The target was a DUF4440 domain-containing protein from Candidatus Pelagibacterales, or possibly one domain of it. Its binding site spanned a helix, several strands and neighbouring loops, mixing methionines and a tyrosine with charged side chains.

Target sequence: MSILEKLNKAIMEKDGAAAGELVHDDYKMFSHLKGEYVHMGKAGMVEAVSKGMMSPAKYRILFENDEIGFDHAYVTYQDGNTEALMCCWKFKDGKIIEVETGATKIPK

Starting binder: DDDEDASSKDRAREFAREIRERLNKILEKLEEKGGQFSPAKYKKIKDMVENIESELEEMVKKGEFEQEVFFLLGDLIEAEQLVN

This is the structural model for those sequences.
Amino acid sequence: MSILEKLNKAIMEKDGAAAGELVHDDYKMFSHLKGEYVHMGKAGMVEAVSKGMMSPAKYRILFENDEIGFDHAYVTYQDGNTEALMCCWKFKDGKIIEVETGATKIPK
Amino acid sequence: DDDEDASSKDRAREFAREIRERLNKILEKLEEKGGQFSPAKYKKIKDMVENIESELEEMVKKGEFEQEVFFLLGDLIEAEQLVN
Repeated sequence: MSILEKLNKAIMEKDGAAAGELVHDDYKMFSHLKGEYVHMGKAGMVEAVSKGMMSPAKYRILFENDEIGFDHAYVTYQDGNTEALMCCWKFKDGKIIEVETGATKIPK
Repeated sequence: DDDEDASSKDRAREFAREIRERLNKILEKLEEKGGQFSPAKYKKIKDMVENIESELEEMVKKGEFEQEVFFLLGDLIEAEQLVN
């Protein structure tokens, strides 16, 4: 399984520990919305996964190699709202070190 | 329609309540340990709490969770780590 496949499995299973093992200690998130890095680090990833803060559907990997990966999912949040998320993931030393997210609202 | 909306609003309010409780604990620790922090660190933590409170209030008013919930969580965890 690729790093992104393992991550999606951990998210679907709410396995924060498994997600944490895939993530570099220097992990950071770049907000497409704000145009800047945010304080979402490894600990935040672990908690978000453990609490089931995101529920992905129709997950697809668009491209992945040893340095970079792109995926897409329809993500439902805890309040039931859904967005279409496209993410660019960066890898270092076999671990996720960066993500940049873009989200599109799903009208309902 | 109404049933899913009501359940989602209850979950959103529960999330907001949890965040407020964690912010209050940060403020309690800041009070307990205030003399142990540099003025810059004290101000940084205080400003982070105020920003998180503001963002949470806007999110609750909006009534629609977006990827910004992750930004808010990240800021909260950083503030918890700094005050620890």

The binder had three helices and engaged the target mainly through the third and the loop before it, with support from the first. All structures and outcomes here were computed, and none was checked by experiment. Each step made replacements in the binder and was compared with the running best, initially the starting design.

## Step 1: E18L/V69I/I77D

Binder E18 formed a salt bridge with target K51, V69 rested on target M53 and Y77, and I77 lay against target A43 and E47. The modelled interaction got much weaker, and no reliable placement emerged. Losing the salt bridge and putting an aspartate beside target E47 were both plausible causes.

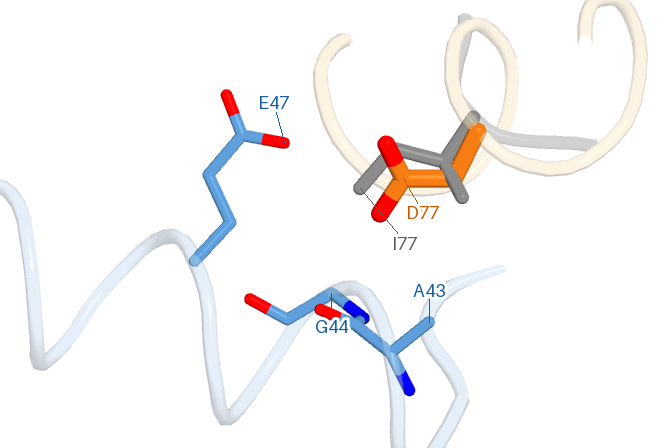
I77D near target A43, G44 and E47, overlaid on the earlier pose, with the old side chain gray, the new one orange and target residues blue. Only one of the repeated predictions is pictured each time, with dashes for its possible hydrogen bonds; a bond that most other predictions lack is treated as absent in the text.

## Step 2: L73V/D75N

Binder L73 touched target E47, A48 and M53, while D75 hydrogen-bonded to target H39. The pair was predicted to be harmful. The binder could not be positioned with confidence, perhaps because valine had less reach or asparagine was a poorer partner for histidine.

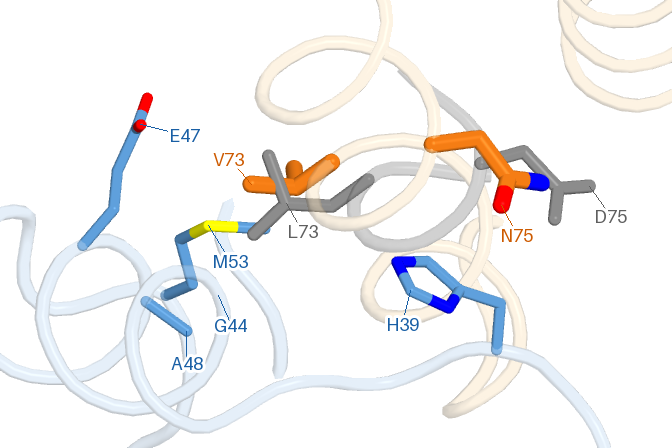
L73V/D75N with target H39, G44, E47, A48 and M53.

## Step 3: F70V/I77V

Binder F70 sat among target M40, A48, M53, M54 and Y77, and I77 met target A43 and E47. This variant was expected to be a much stronger binder and became the running best. V70 touched only target M54, V77 lay on target A43 and G44, and binder L73 now reached target K51. Smaller side chains may have let the third helix settle more comfortably, although neither replacement was tested alone.

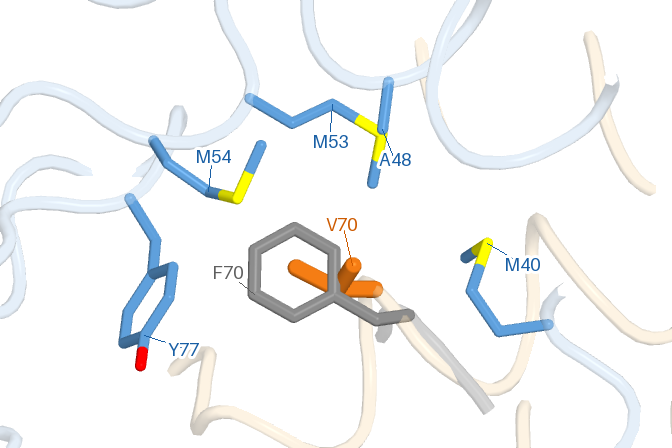
F70V among target M40, A48, M53, M54 and Y77.

## Step 4: E64R/F65M/Q67H

Binder E64 paired with target K105 and K108, and F65 covered target Y77, Q78 and D79. Binder Q67 hydrogen-bonded to target T101 and, through its backbone, to target Y77 and E83. The result was far inferior by the score. M65 and H67 preserved most of these contacts, but R64 put positive charge beside target K105, a possible source of repulsion.

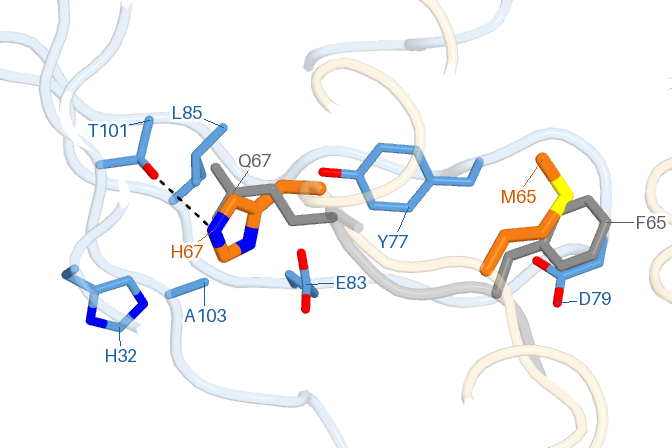
Q67H/F65M with target H32, Y77, D79, E83, L85, T101 and A103.

## Step 5: M48S/L73V/V77S

Binder M48 grazed target H39, L73 contacted target E47, A48, K51 and M53, and V77 met target A43 and G44. Together, these replacements weakened the modelled interaction. S48 made no lasting contact, V73 lost target A48 and K51, and S77 hydrogen-bonded to target E47. That bond probably did not repay the reduced nonpolar packing.

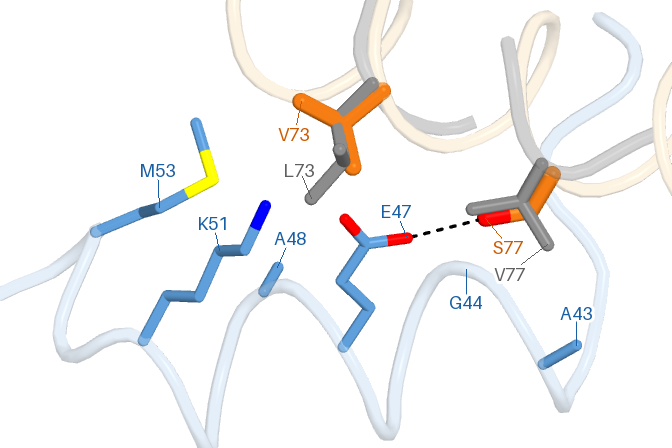
L73V/V77S beside target A43, G44, E47, A48, K51 and M53.

## Step 6: N51L/D75S

Binder N51 had no persistent target contact, whereas D75 touched and hydrogen-bonded to target H39. A much weaker binder was predicted. L51 stayed off the target, and S75 bonded to the backbone of target H39 instead. The histidine may have preferred a carboxylate, though an indirect effect of L51 remained possible.

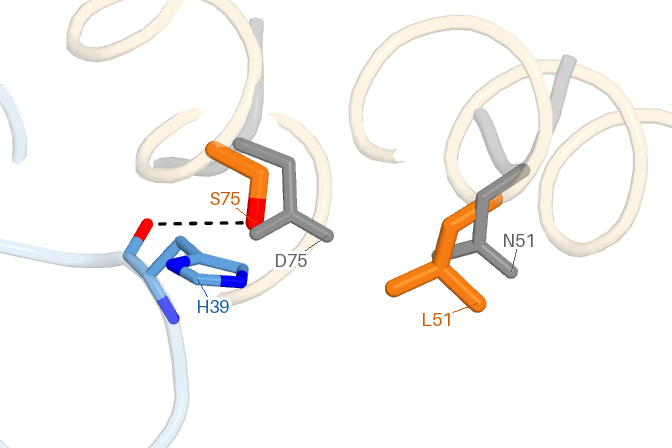
D75S/N51L with target H39.

## Step 7: Q67W/L73W/D75T

Binder Q67 hydrogen-bonded to target T101, L73 lay along the target helix, and D75 engaged target H39. By the score, this variant was greatly inferior. W67 spread across target M29, M54, Y77, L85 and T101, W73 kept the leucine's partners, and T75 only brushed target H39 and M40. The added bulk apparently could not offset the lost hydrogen bonds to target T101 and H39.

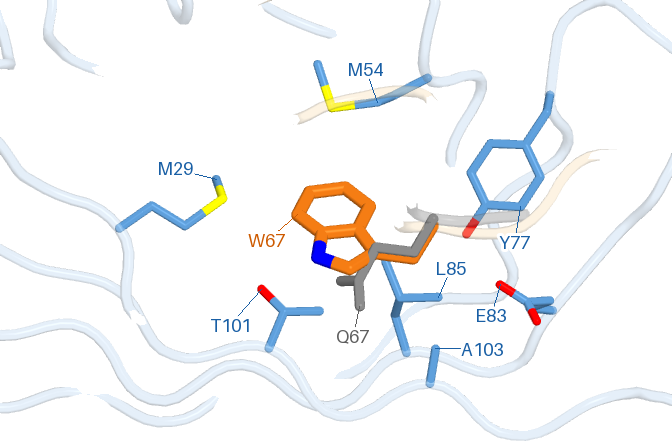
Q67W among target M29, M54, Y77, E83, L85, T101 and A103.

## Step 8: E66Q/F71L/L73A

Binder E66 formed a salt bridge with target K105, F71 lay over target M29, S31, V38 and T101, and L73 reached from target E47 to M53. The change was predicted to be very harmful. Q66 gave up the salt bridge, L71 retained only target M29 and V38, and A73 lost target K51. Thinner packing from the third helix was a likely cost.

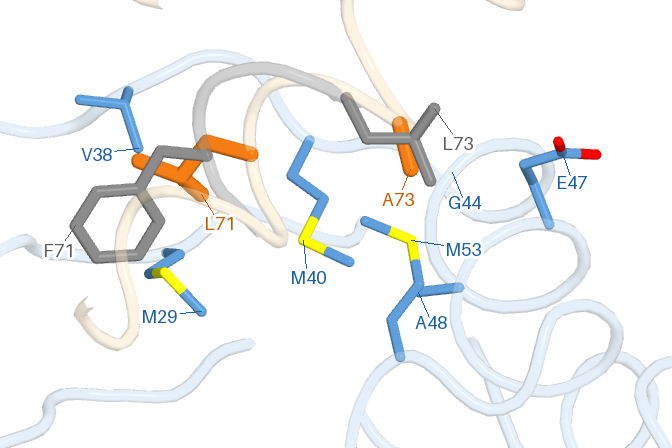
L73A/F71L with target M29, V38, M40, G44, E47, A48 and M53.

## Step 9: F65M/Q67M

Binder F65 rested on target Y77, Q78 and D79, and the Q67 side chain hydrogen-bonded to target T101. The modelled interaction got weaker. Both methionines kept the backbone hydrogen bonds, but M67 moved onto target M54 and L85. Leaving target T101 without its polar partner may have contributed.

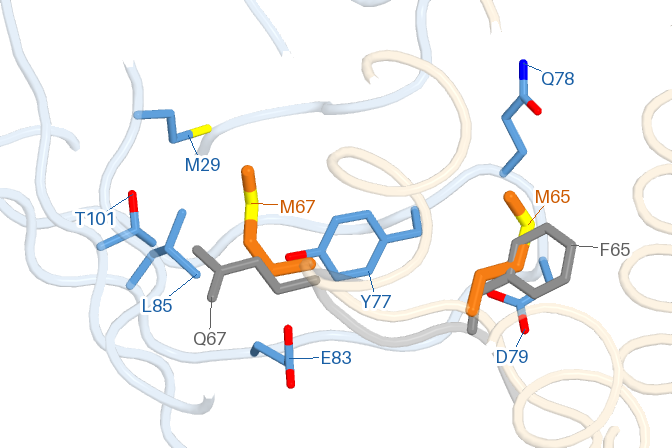
Q67M/F65M near target M29, Y77, Q78, D79, E83, L85 and T101.

## Step 10: R11T/A12T/F71I

Binder R11 skimmed target Q78, A12 touched target D79, and F71 covered target M29, S31, V38 and T101. This design was expected to bind far more weakly. T11 met target D79, T12 hardly reached it, and I71 held only target M29 and V38. Like leucine, isoleucine seemed unable to cover as much surface as the ring.

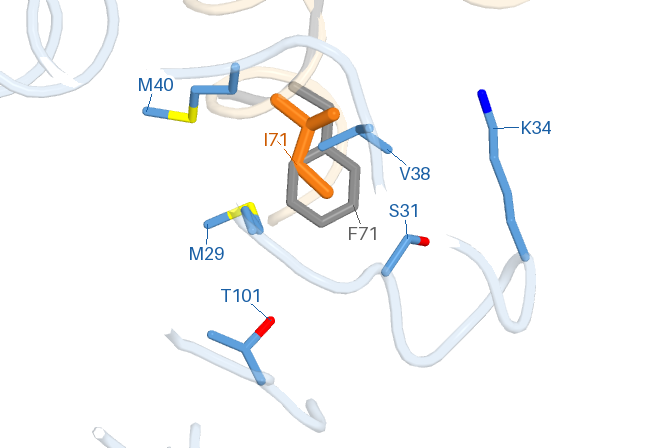
F71I facing target M29, S31, K34, V38, M40 and T101.

## Step 11: F65Y/V70F/V77Y

Binder F65 lay on target Y77, Q78 and D79, V70 on target M54, and V77 on target A43 and G44. The outcome was far inferior by the score, with no dependable binding geometry. Crowding at binder positions 70 and 77 would fit step 3, but the new hydroxyl at 65 could also have mattered.

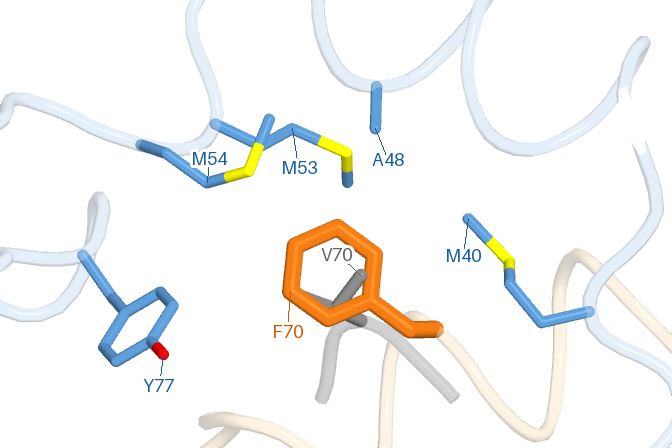
V70F with target M40, A48, M53, M54 and Y77.

## Step 12: F15Y/E66M/F71Q

Binder F15 touched target M53, E66 paired with target K105, and F71 spanned the patch around target M29 and V38. These replacements were predicted to do considerable harm. Y15 stayed on target M53, M66 traded the salt bridge for contact with target Y77, and Q71 lost target S31 and T101. A polar amide probably suited that largely nonpolar patch poorly.

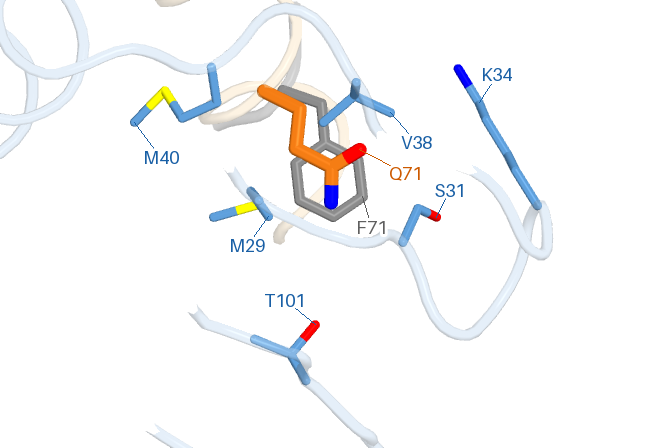
F71Q beside target M29, S31, K34, V38, M40 and T101.

## Step 13: R11H/R22H

Binder R11 made slight contact with target Q78, and R22 formed a salt bridge with target E47. The modelled interaction became much weaker. H11 remained marginal, while H22 had no consistent target partner. Histidine, shorter and mostly neutral, was presumably a poor substitute for arginine opposite the glutamate.

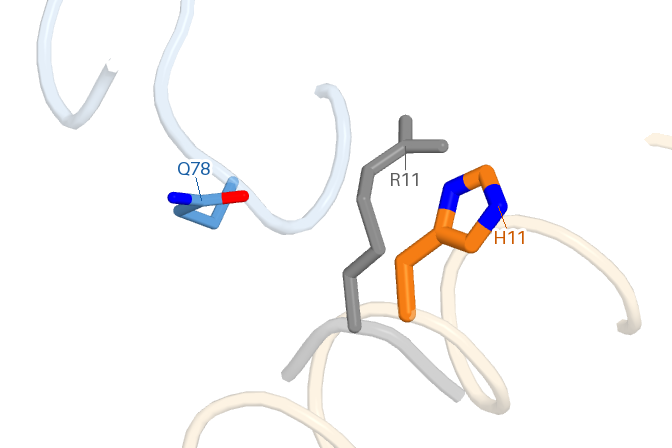
R11H near target Q78.

## Step 14: R11L/E68S/F71S

Binder R11 brushed target Q78, E68 grazed target L33 and K34, and F71 covered target M29, S31, V38 and T101. The variant was expected to be a far weaker binder, and its placement was uncertain. Removing the ring was the likeliest cause, since the other residues had contributed little direct contact.

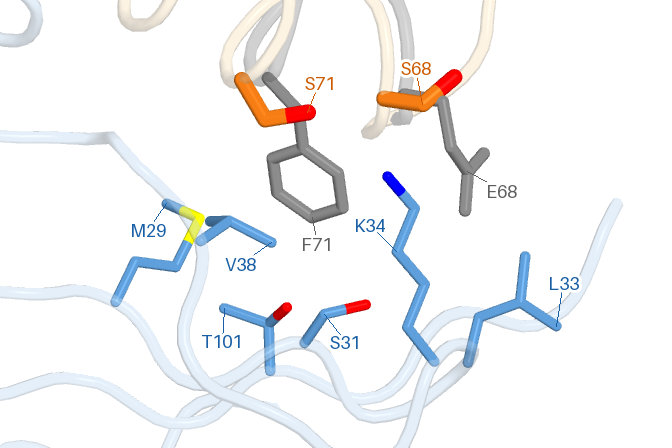
F71S/E68S with target M29, S31, L33, K34, V38 and T101.

## Step 15: Q36E/E64S/E66G

Binder Q36 made no regular target contact. Binder E64 paired with target K105 and K108, while E66 paired with target K105 but sat near the like-charged target E83. The set was predicted to be helpful and became the running best.

E36 remained off the target and G66 made only light contact, but the backbones of binder G63 and S64 gained hydrogen bonds to target N81 and D79, respectively. A more flexible, less acidic loop may have fitted well enough to outweigh the lost salt bridges, though no replacement was isolated.

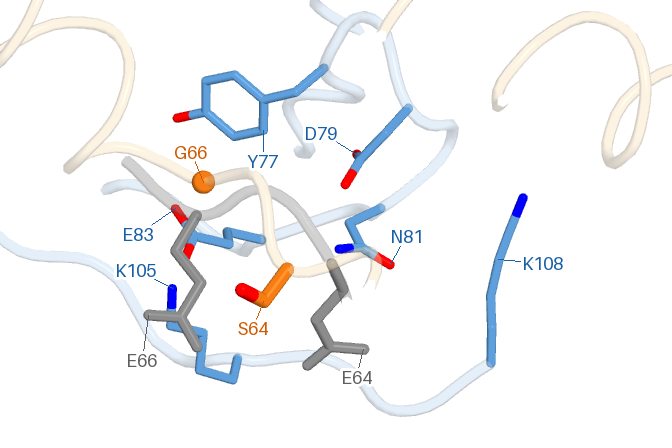
E64S/E66G near target Y77, D79, N81, E83, K105 and K108.

## Step 16: D5W/F71N/V77I

Binder D5 had no stable target partner, F71 contacted target M29, S31, K34 and V38, and V77 sat on target G44. The modelled interaction weakened sharply. W5 grazed target K108, N71 kept only target V38, and I77 returned to target A43 and E47. Reduced coverage at binder position 71 again offered a likely explanation.

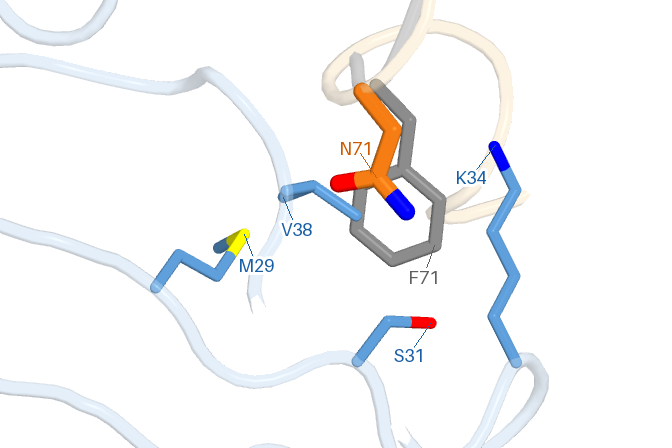
F71N with target M29, S31, K34 and V38.

## Step 17: F65M/D75S

Binder F65 touched target Q78 and D79, and D75 hydrogen-bonded to target H39. The pair was markedly inferior by the score. M65 kept its backbone bonds, but those from binder G63 and S64 disappeared, and S75 only skimmed target V38 and M40. Both a shifted loop and the lost histidine bond may have counted.

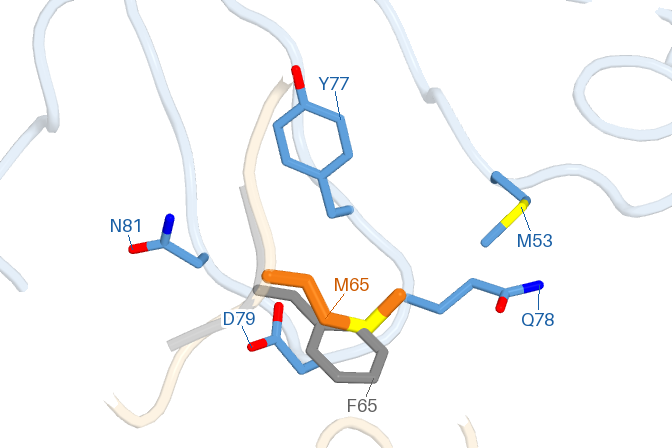
F65M beside target M53, Y77, Q78, D79 and N81.

## Step 18: F65M/Q67M

The replacements from step 9 were made in the revised loop, where binder F65 met target Q78 and D79 and Q67 hydrogen-bonded to target T101. This time they were predicted to be very harmful. M65 kept its partners, M67 left target T101 for M29 and L85, and binder G63 and S64 lost their backbone bonds. The revised loop may have been more sensitive to these side chains.

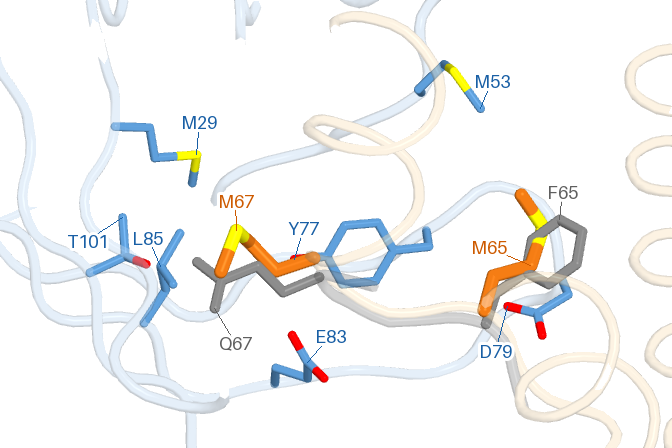
Q67M/F65M with target M29, M53, Y77, D79, E83, L85 and T101.

## What the predictions favored

The best design came from step 15 and carried Q36E/E64S/E66G/F70V/I77V. It had a confidently modelled interface and was expected to be a much stronger binder than the start.

Final binder: DDDEDASSKDRAREFAREIRERLNKILEKLEEKGGEFSPAKYKKIKDMVENIESELEEMVKKGSFGQEVVFLLGDLVEAEQLVN

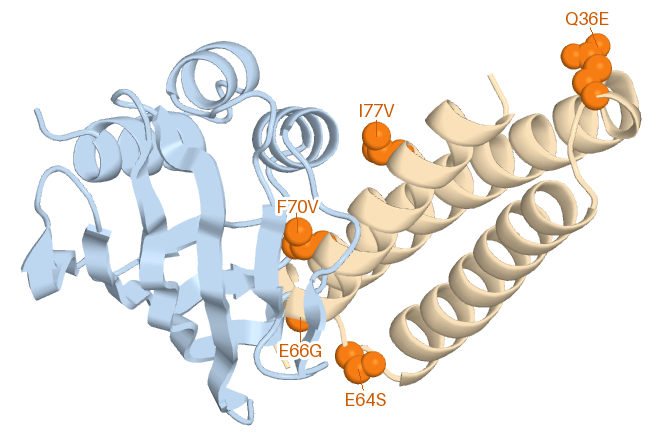
The whole final complex, with the target pale blue, the binder pale orange and side chains that differ from the start as orange spheres.

Because every step combined replacements, preferences at single positions remained inferences. On the binder's third helix, the predictions favored valines at 70 and 77, facing target M54 and G44, and leucine at 73 against target E47, A48 and M53. They also favored phenylalanine at 71 over target M29 and V38, and hydrogen bonds from binder Q67 to target T101 and from binder D75 to target H39.

In the binder's loop, they favored small residues at 64 and 66 around F65, with backbone hydrogen bonds to target D79 and N81. On its first helix, the best design kept F15 on target M53, and E18 and R22 paired with target K51 and E47, respectively.

The changes to avoid in the binder, by these predictions, were removing the ring at 65 or 71, enlarging 70 or 77, making 77 polar, resizing L73, putting arginine at 64, and giving up the polar partnerships of R22, Q67 or D75.